# Designing a nanobody against a Rhodobacterales lysozyme inhibitor domain

The target is a C-type lysozyme inhibitor domain-containing protein from Rhodobacterales.

Target sequence: MTRAARSLILAAVAAVSVGAGLPAKAQSYATRTYLCDRGVEVPATYVVGPDYDLVVINVDGRQQTLVSEPSASGARYSWPSDGSVYVWWSKDDGATLLWKTPEGEVPVLTCIIP

Starting nanobody, numbered sequentially rather than by an antibody scheme: EVQLVESGGGLVQAGDSLRLSCTASGRIPSNAYMAWFRQAPGKEREFVSVIQPSTGSTDYADSVRGRFSISADSAKNTVYLQMNSLKPEDTAVYYCAVENRPEFYRGDLEDYMDHWGQGTQVTVSS

Co-folded model of the target and the binder:
Amino acid sequence: MTRAARSLILAAVAAVSVGAGLPAKAQSYATRTYLCDRGVEVPATYVVGPDYDLVVINVDGRQQTLVSEPSASGARYSWPSDGSVYVWWSKDDGATLLWKTPEGEVPVLTCIIP
Amino acid sequence: EVQLVESGGGLVQAGDSLRLSCTASGRIPSNAYMAWFRQAPGKEREFVSVIQPSTGSTDYADSVRGRFSISADSAKNTVYLQMNSLKPEDTAVYYCAVENRPEFYRGDLEDYMDHWGQGTQVTVSS
């Protein structure tokens, strides 16, 4: 079972290179540093996954890795848990860190891109 | 190019159920969001529900939570909206839409949809 007859690619590949109307393969990550309440800086790295996205943030000296969830407004990242977890909610040039418990969500930090 | 076709709309009585379907022609990325929106006469179009088919994760507008259910059949390239306990307030044109690659820090989901269907009318009489 040999696939020897298949191998010729037209050099049109070079002509398609880039500007033609499809963007180049997008970066698999983006990094932003937010300036938040009380002068706190929160660096955030967003990562593309095949089935969902991630964000990695540093809060209170702890790195948090959160997974994307669909939302009507903004981009929302959290962790599946029965207990208490952070939620990172980013929209346009702003973001909010929320603390989620079974009773609800409360804001912890309000952030902007300076 | 991707085209979305809604079906299943109609005229029903309050308390009835309807199931809407949205079938995509063409390729939808595995991490895409697929959503339903609706627009009643004289009102702004509003979010109804969203699913990420790859994970099964969903969200709903508060006005429909508990009554409507979104689901996906990836083999058929189709998303469904099961609408139960319909009320006259649910009367609207229902639109299917897809965001091919979710943005990291986008605004409202509606503004980031890459493709929209033409809509299907749902009318709920009292």

Every structure and binding verdict here comes from computation, not experiment.

## Design 1: Tyr33Gln and Glu103Asp

Tyr33Gln in CDR1 with Glu103Asp in CDR3 is predicted to disfavor binding, so the starting design remains the incumbent. Glutamine still rests against target Pro70, though it may suit the proline less than an aromatic ring does. Binder residue 103 is peripheral either way. Binder Gln52 switches its hydrogen bond from target Asp51 to Ser68, and binder Phe104 loses its backbone bond to target Tyr77.

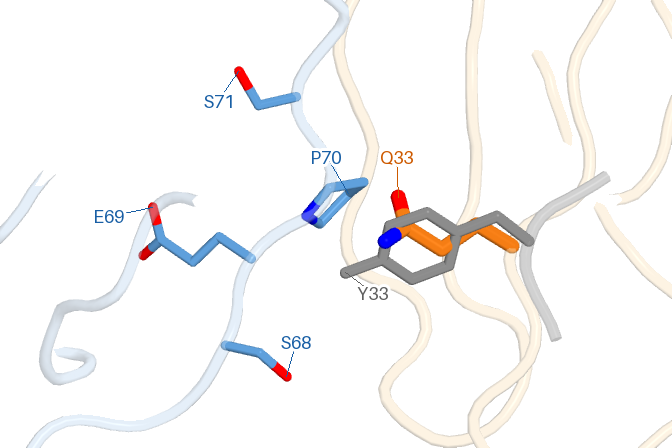
Tyr33Gln near target Ser68 to Ser71, with the old side chain gray, the new one orange and target residues blue. Here and below, any dashes link polar atoms that lie close in one sampled model; the text counts only contacts that most of the models share.

## Design 2: Gln52Leu and Gly107Phe

Benchmarked against the incumbent, the Gln52Leu and Gly107Phe variant ranks far lower for predicted binding and is dropped. Leucine cannot supply Gln52's side-chain hydrogen bond to the target Asp51 backbone, while phenylalanine adds bulk where Gly107 pairs with the target Gly74 backbone. No reliable complex emerges, and neither substitution can be blamed alone.

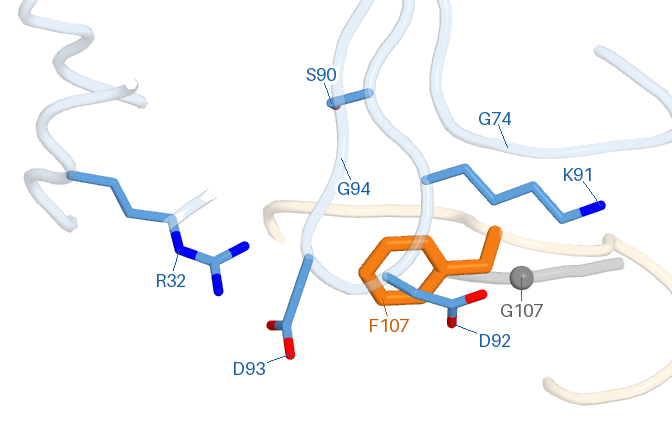
Gly107Phe laid onto the earlier design's pose, near target Gly74, Lys91 and Asp92.

## Design 3: Phe104Ala and Tyr112Arg

Should the binder carry Phe104Ala and Tyr112Arg, its predicted affinity falls sharply, and the incumbent stays. Phe104 lies against a largely hydrophobic target patch including Ala30, Tyr46, Val47 and Val48, whereas Tyr112 only grazes target Asp92. Alanine may leave too little to pack there, but the variant's placement is too uncertain to tell.

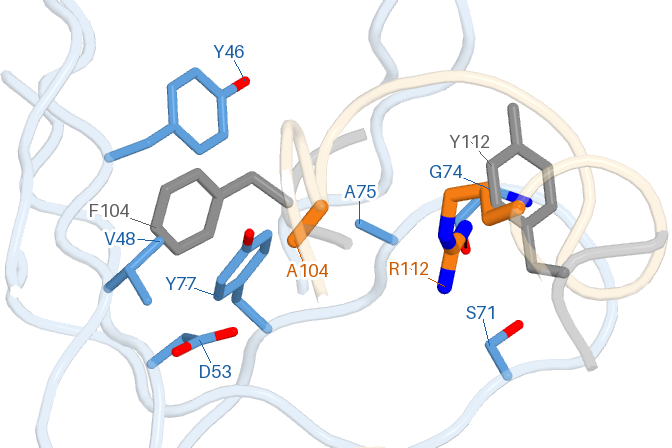
Phe104Ala and Tyr112Arg, with target Tyr46, Val48, Asp53 and Tyr77.

## Design 4: Thr55Asn and Tyr105Val

My reading of the prediction is that Thr55Asn with Tyr105Val greatly weakens binding, so neither is kept. Asn55 preserves CDR2's contact with target Tyr52. Val105 still meets target Arg32 but loses tyrosine's contacts with target Tyr46, Ser90 and Asp92. Its binder neighbors Phe104 and Arg106 also change their hydrogen bonding, suggesting that the loop rearranges.

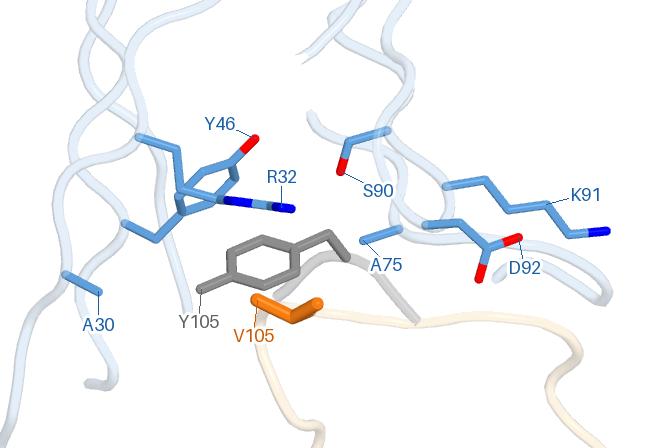
Tyr105Val among target Arg32, Tyr46, Ser90 and Asp92.

## Design 5: Tyr33Phe and Arg106Ala

Placing Tyr33Phe and Arg106Ala in the binding loops strongly disfavors predicted binding, leaving the incumbent unchanged. Phenylalanine retains the ring that sits on target Pro70, minus its hydroxyl. Alanine removes the side chain that hydrogen-bonds to the target backbone at Ser71 and Gly74. Either loss could matter, and there is no trustworthy pose to inspect.

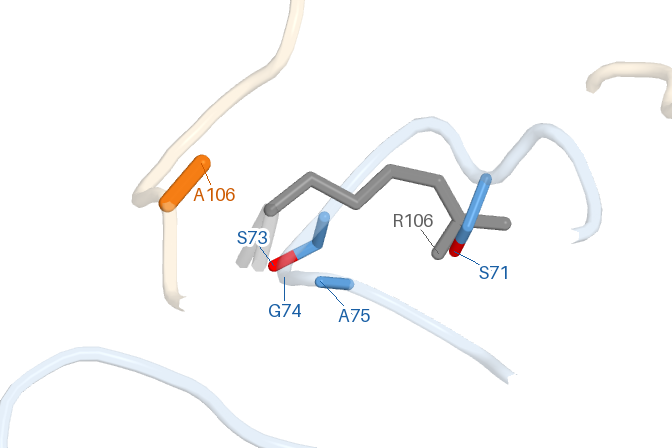
Arg106Ala beside target Ser71, Ser73, Gly74 and Ala75.

## Design 6: Tyr105Phe and Gly107Ala

Compared with the incumbent, Tyr105Phe plus Gly107Ala ranks much lower for computed binding and is discarded. The changes look modest: a hydroxyl leaves the ring touching target Arg32, Tyr46 and Ser90, and a methyl appears beside target Gly74. Yet no convincing complex forms, and the original contacts do not explain why.

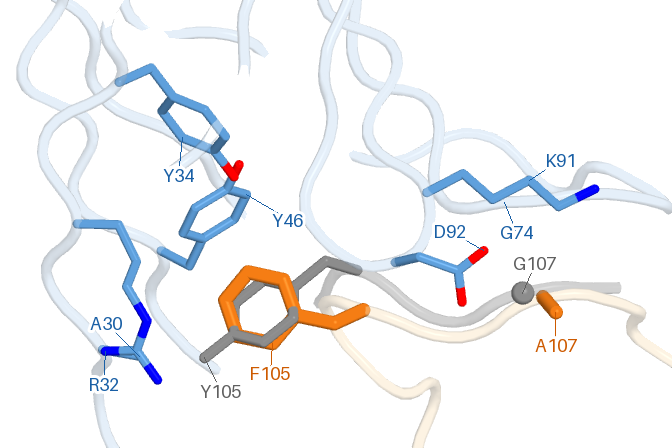
Tyr105Phe and Gly107Ala, with target Arg32, Tyr46, Gly74 and Asp92.

## Design 7: Phe104Leu and Tyr105Lys

With Phe104Leu and Tyr105Lys, the binder's predicted affinity rises, and this becomes the incumbent. Leu104 keeps only target Tyr46 from phenylalanine's patch, and Lys105 merely brushes target Gly74, Ala75 and Ser90.

Binder Arg106 leaves target Ser71 and Gly74 to pair backbones with target Asp92, despite approaching the positive target Arg32. Binder Asn31 gains packing against target Pro50. Perhaps the loop settles better without the aromatic rings, but with so much packing lost, the contacts do not clearly explain the gain.

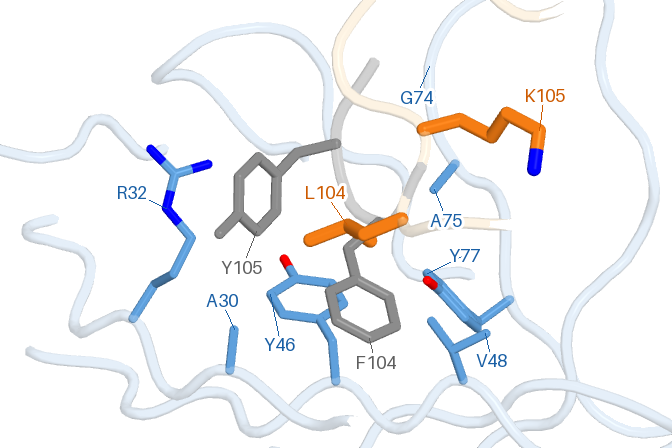
Phe104Leu and Tyr105Lys near target Arg32, Tyr46, Val48 and Ala75.

## Design 8: Ser54Asp and Lys105Thr

Going by the model, Ser54Asp with Lys105Thr severely weakens binding, so Design 7 stays. Ser54 hydrogen-bonds to the backbone of target Asp51. Aspartate lacks that donor and could be repelled by the acidic target residue, while threonine shortens the lightly engaged binder position 105 and removes its charge. Without a dependable pose, the cause remains open.

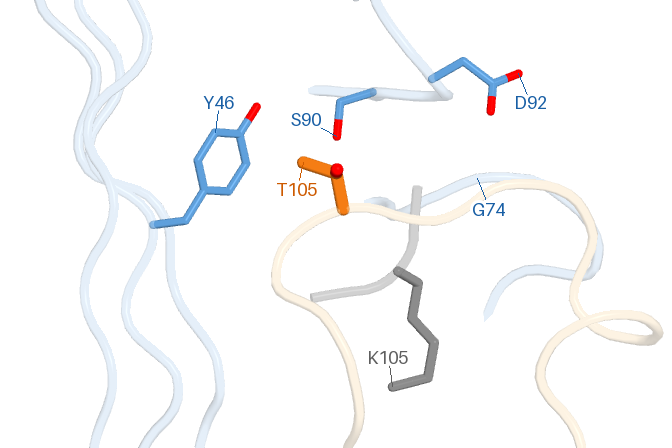
Lys105Thr with target Tyr46, Gly74, Ser90 and Asp92.

## Design 9: Thr55Val and Arg106Ala

Thr55Val together with Arg106Ala heavily disfavors modelled binding, and neither carries forward. Valine removes a hydroxyl beside target Tyr52. Alanine should relieve repulsion from target Arg32 and could in principle keep the backbone bond to target Asp92. The incumbent's contacts therefore say little about why this variant finds no clear placement.

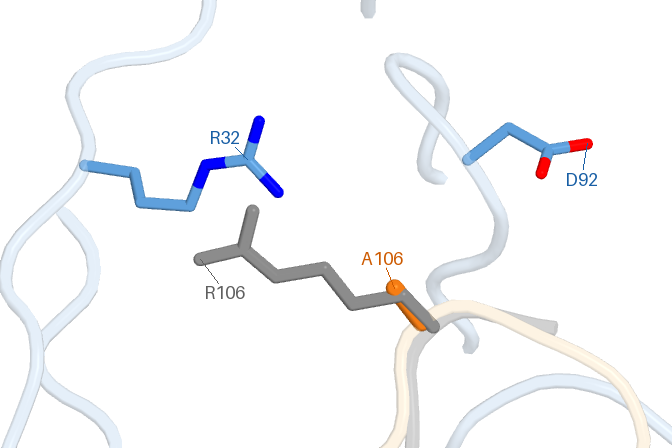
Arg106Ala with target Arg32 and Asp92.

## Design 10: Lys105Arg and Gly107Phe

Set against the incumbent, the Lys105Arg and Gly107Phe variant ranks higher for predicted binding and replaces it. Where lysine hardly engaged, Arg105 forms a salt bridge with target Asp53 and pairs backbones with target Ala75. Its broad guanidinium plausibly suits that carboxylate. Phe107 keeps the backbone bond to target Gly74 and adds packing against target Asp92.

Binder Asn31 gains a hydrogen bond to target Asp53, while binder Leu104 leaves target Tyr46. The substitutions share the credit. Gly107Phe also appears in the losing Design 2, so a losing pair need not condemn both members.

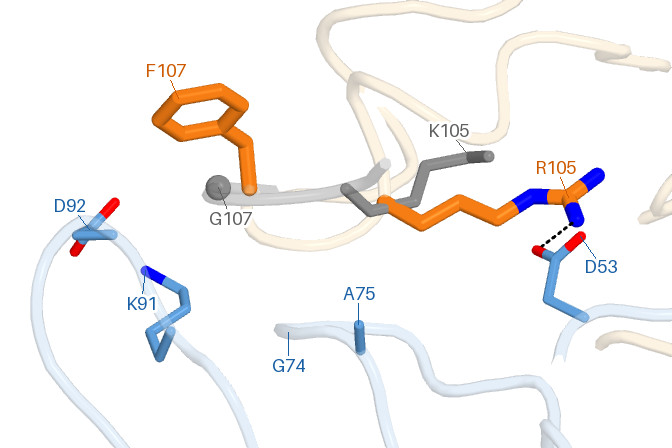
Gly107Phe and Lys105Arg with target Asp53, Gly74, Ala75 and Asp92.

## Design 11: Arg105Gly and Leu109Arg

If the binder takes Arg105Gly and Leu109Arg, its expected affinity drops steeply, and Design 10 stands. Glycine cannot form the salt bridge to target Asp53, and arginine puts a charge where leucine covers the nonpolar target Ala72. Both are plausible costs, although the model offers no credible complex.

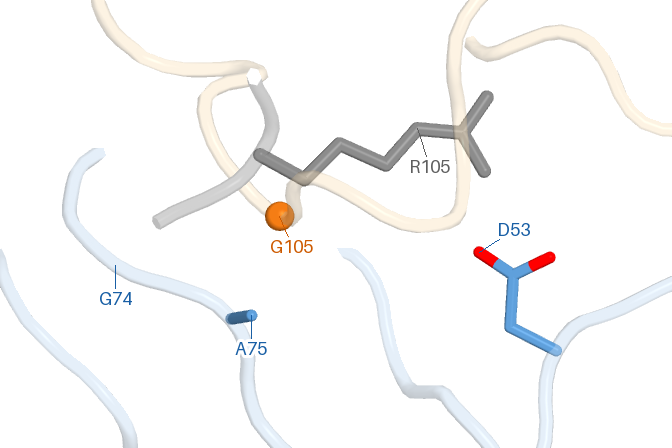
Arg105Gly overlaid on the earlier design's pose, beside target Asp53, Gly74 and Ala75.

## Design 12: Arg105Lys and Leu109Gln

I expect from the calculation that Arg105Lys with Leu109Gln weakens binding greatly, so the incumbent holds. Lysine keeps the charge, but it makes no bridge to target Asp53 in Design 7, hinting that charge alone is insufficient. Glutamine brings a polar amide to target Ala72. The pose is unresolved, so these remain inferences.

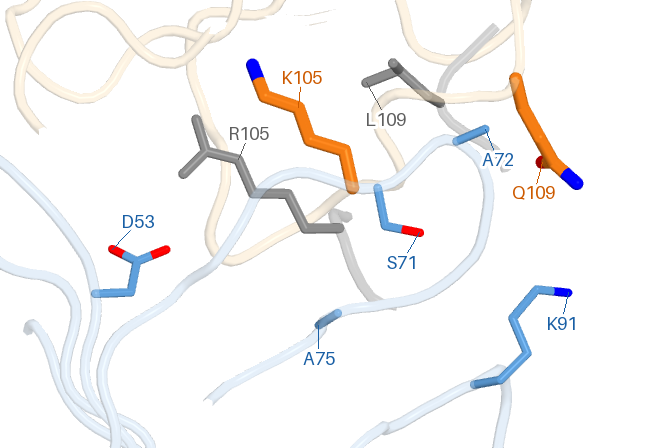
Arg105Lys and Leu109Gln laid onto the earlier design's pose, with target Asp53, Ala72 and Ala75.

## Design 13: Tyr33Phe and Leu109Val

At the interface, Tyr33Phe with Leu109Val is predicted to disfavor binding strongly, and both are rejected. Phe33 keeps target Pro70 and adds Glu69, and Val109 retains the packing and backbone bond with target Ala72. However, binder Asn31 loses its hydrogen bonds to target Pro50 and Asp53, and binder Ser30 leaves target Asp51. That loosening of CDR1 may outweigh the new contacts from binder Asp59 and Arg105.

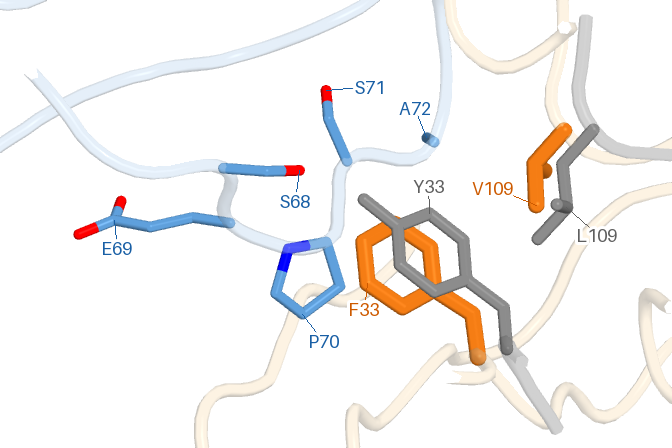
Tyr33Phe and Leu109Val along target Ser68 to Ala72.

## Design 14: Tyr33Leu and Arg106Ser

Next to the incumbent, Tyr33Leu plus Arg106Ser ranks far lower for modelled binding and is set aside. Leu33 still touches target Pro70. In the incumbent, Arg106's side chain hydrogen-bonds to the target Asp92 backbone and forms a salt bridge with target Asp93. Serine keeps only the backbone-to-backbone bond with Asp92, and the pose shifts, possibly because that anchor is gone.

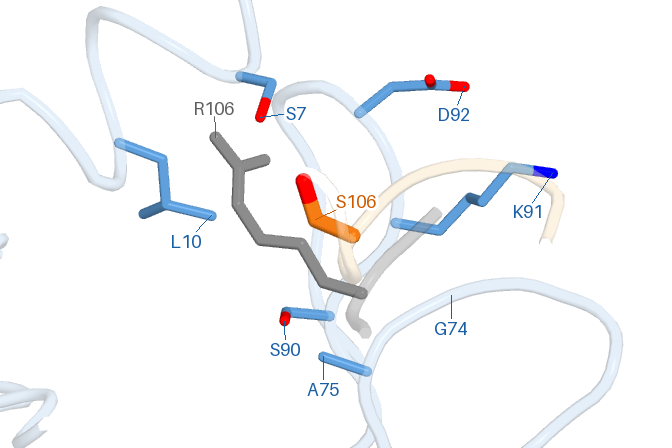
Arg106Ser with target Gly74, Ser90, Lys91 and Asp92.

## Design 15: Thr58Pro and Phe107Val

Give the binder Thr58Pro and Phe107Val, and its computed affinity plunges, leaving the incumbent in place. Thr58 only skims target Pro70, but proline could distort the CDR2 backbone. Valine is smaller and beta-branched, so it may not reproduce Phe107's fit at target Gly74 and Asp92. No reliable structure supports either idea.

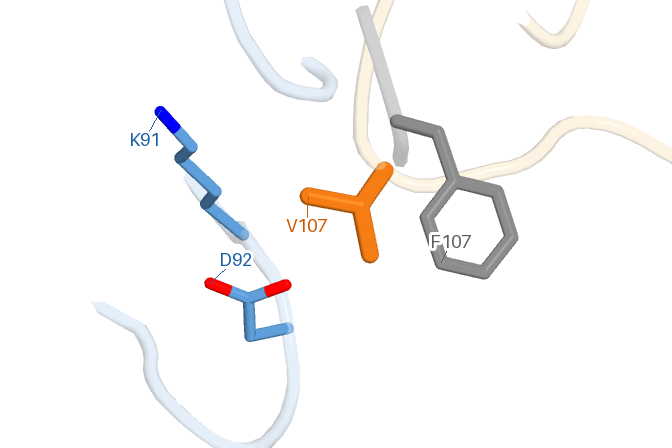
Phe107Val beside target Lys91 and Asp92.

## Design 16: Ile51Lys and Asp108Ser

My take from the prediction is that Ile51Lys with Asp108Ser weakens binding drastically, so neither is adopted. Asp108 hydrogen-bonds to target Ser73 and makes a salt bridge with target Lys91, which neutral serine cannot replace. Ile51 scarcely reaches target Pro70, and lysine there might instead disturb the nanobody's own packing. The variant cannot be placed with confidence.

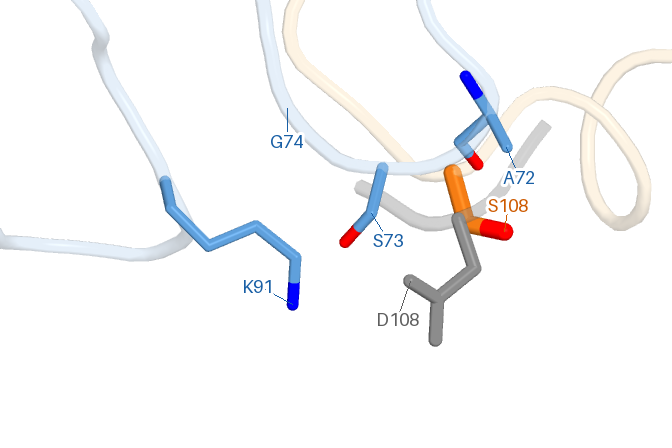
Asp108Ser overlaid on the earlier design's pose, near target Ser73 and Lys91.

## What this target wants

The best overall is Design 10, carrying Phe104Leu, Tyr105Arg and Gly107Phe. Its predicted binding is far better than the starting design's, and its interface is confidently modelled.

Final sequence: EVQLVESGGGLVQAGDSLRLSCTASGRIPSNAYMAWFRQAPGKEREFVSVIQPSTGSTDYADSVRGRFSISADSAKNTVYLQMNSLKPEDTAVYYCAVENRPELRRFDLEDYMDHWGQGTQVTVSS

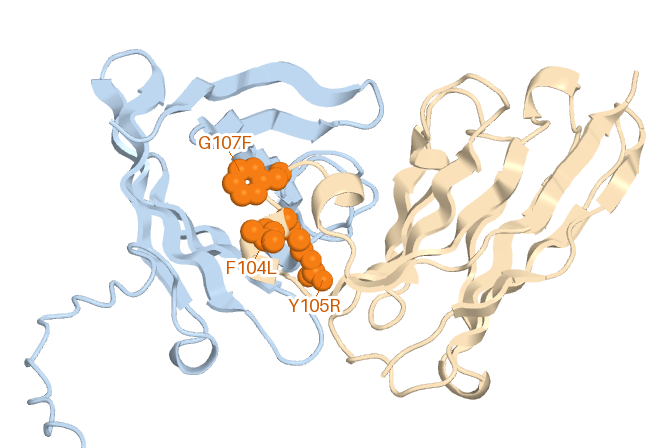
The final complex, with the target pale blue, the binder pale orange and side chains that differ from the start as orange spheres.

The predictions favor a CDR3 whose residues 105 to 109 pair with the target backbone at Ala72, Gly74, Ala75 and Asp92 while matching nearby charges. They favor arginine at 105 for target Asp53, arginine at 106 for target Asp93, and aspartate at 108 for target Lys91. Binder Phe107 and Leu109 supply packing against target Asp92 and Ala72.

Elsewhere, binder Asn31, Gln52 and Ser54 offer hydrogen bonds to the target's Gly49 to Asp53 stretch, and binder Tyr33 covers target Pro70.

The predictions discourage removing those charges or hydrogen-bond donors, and every design replacing binder Tyr33 or Leu109 loses, even with a conservative substitution. Because all substitutions come in pairs, each single-position preference is an inference.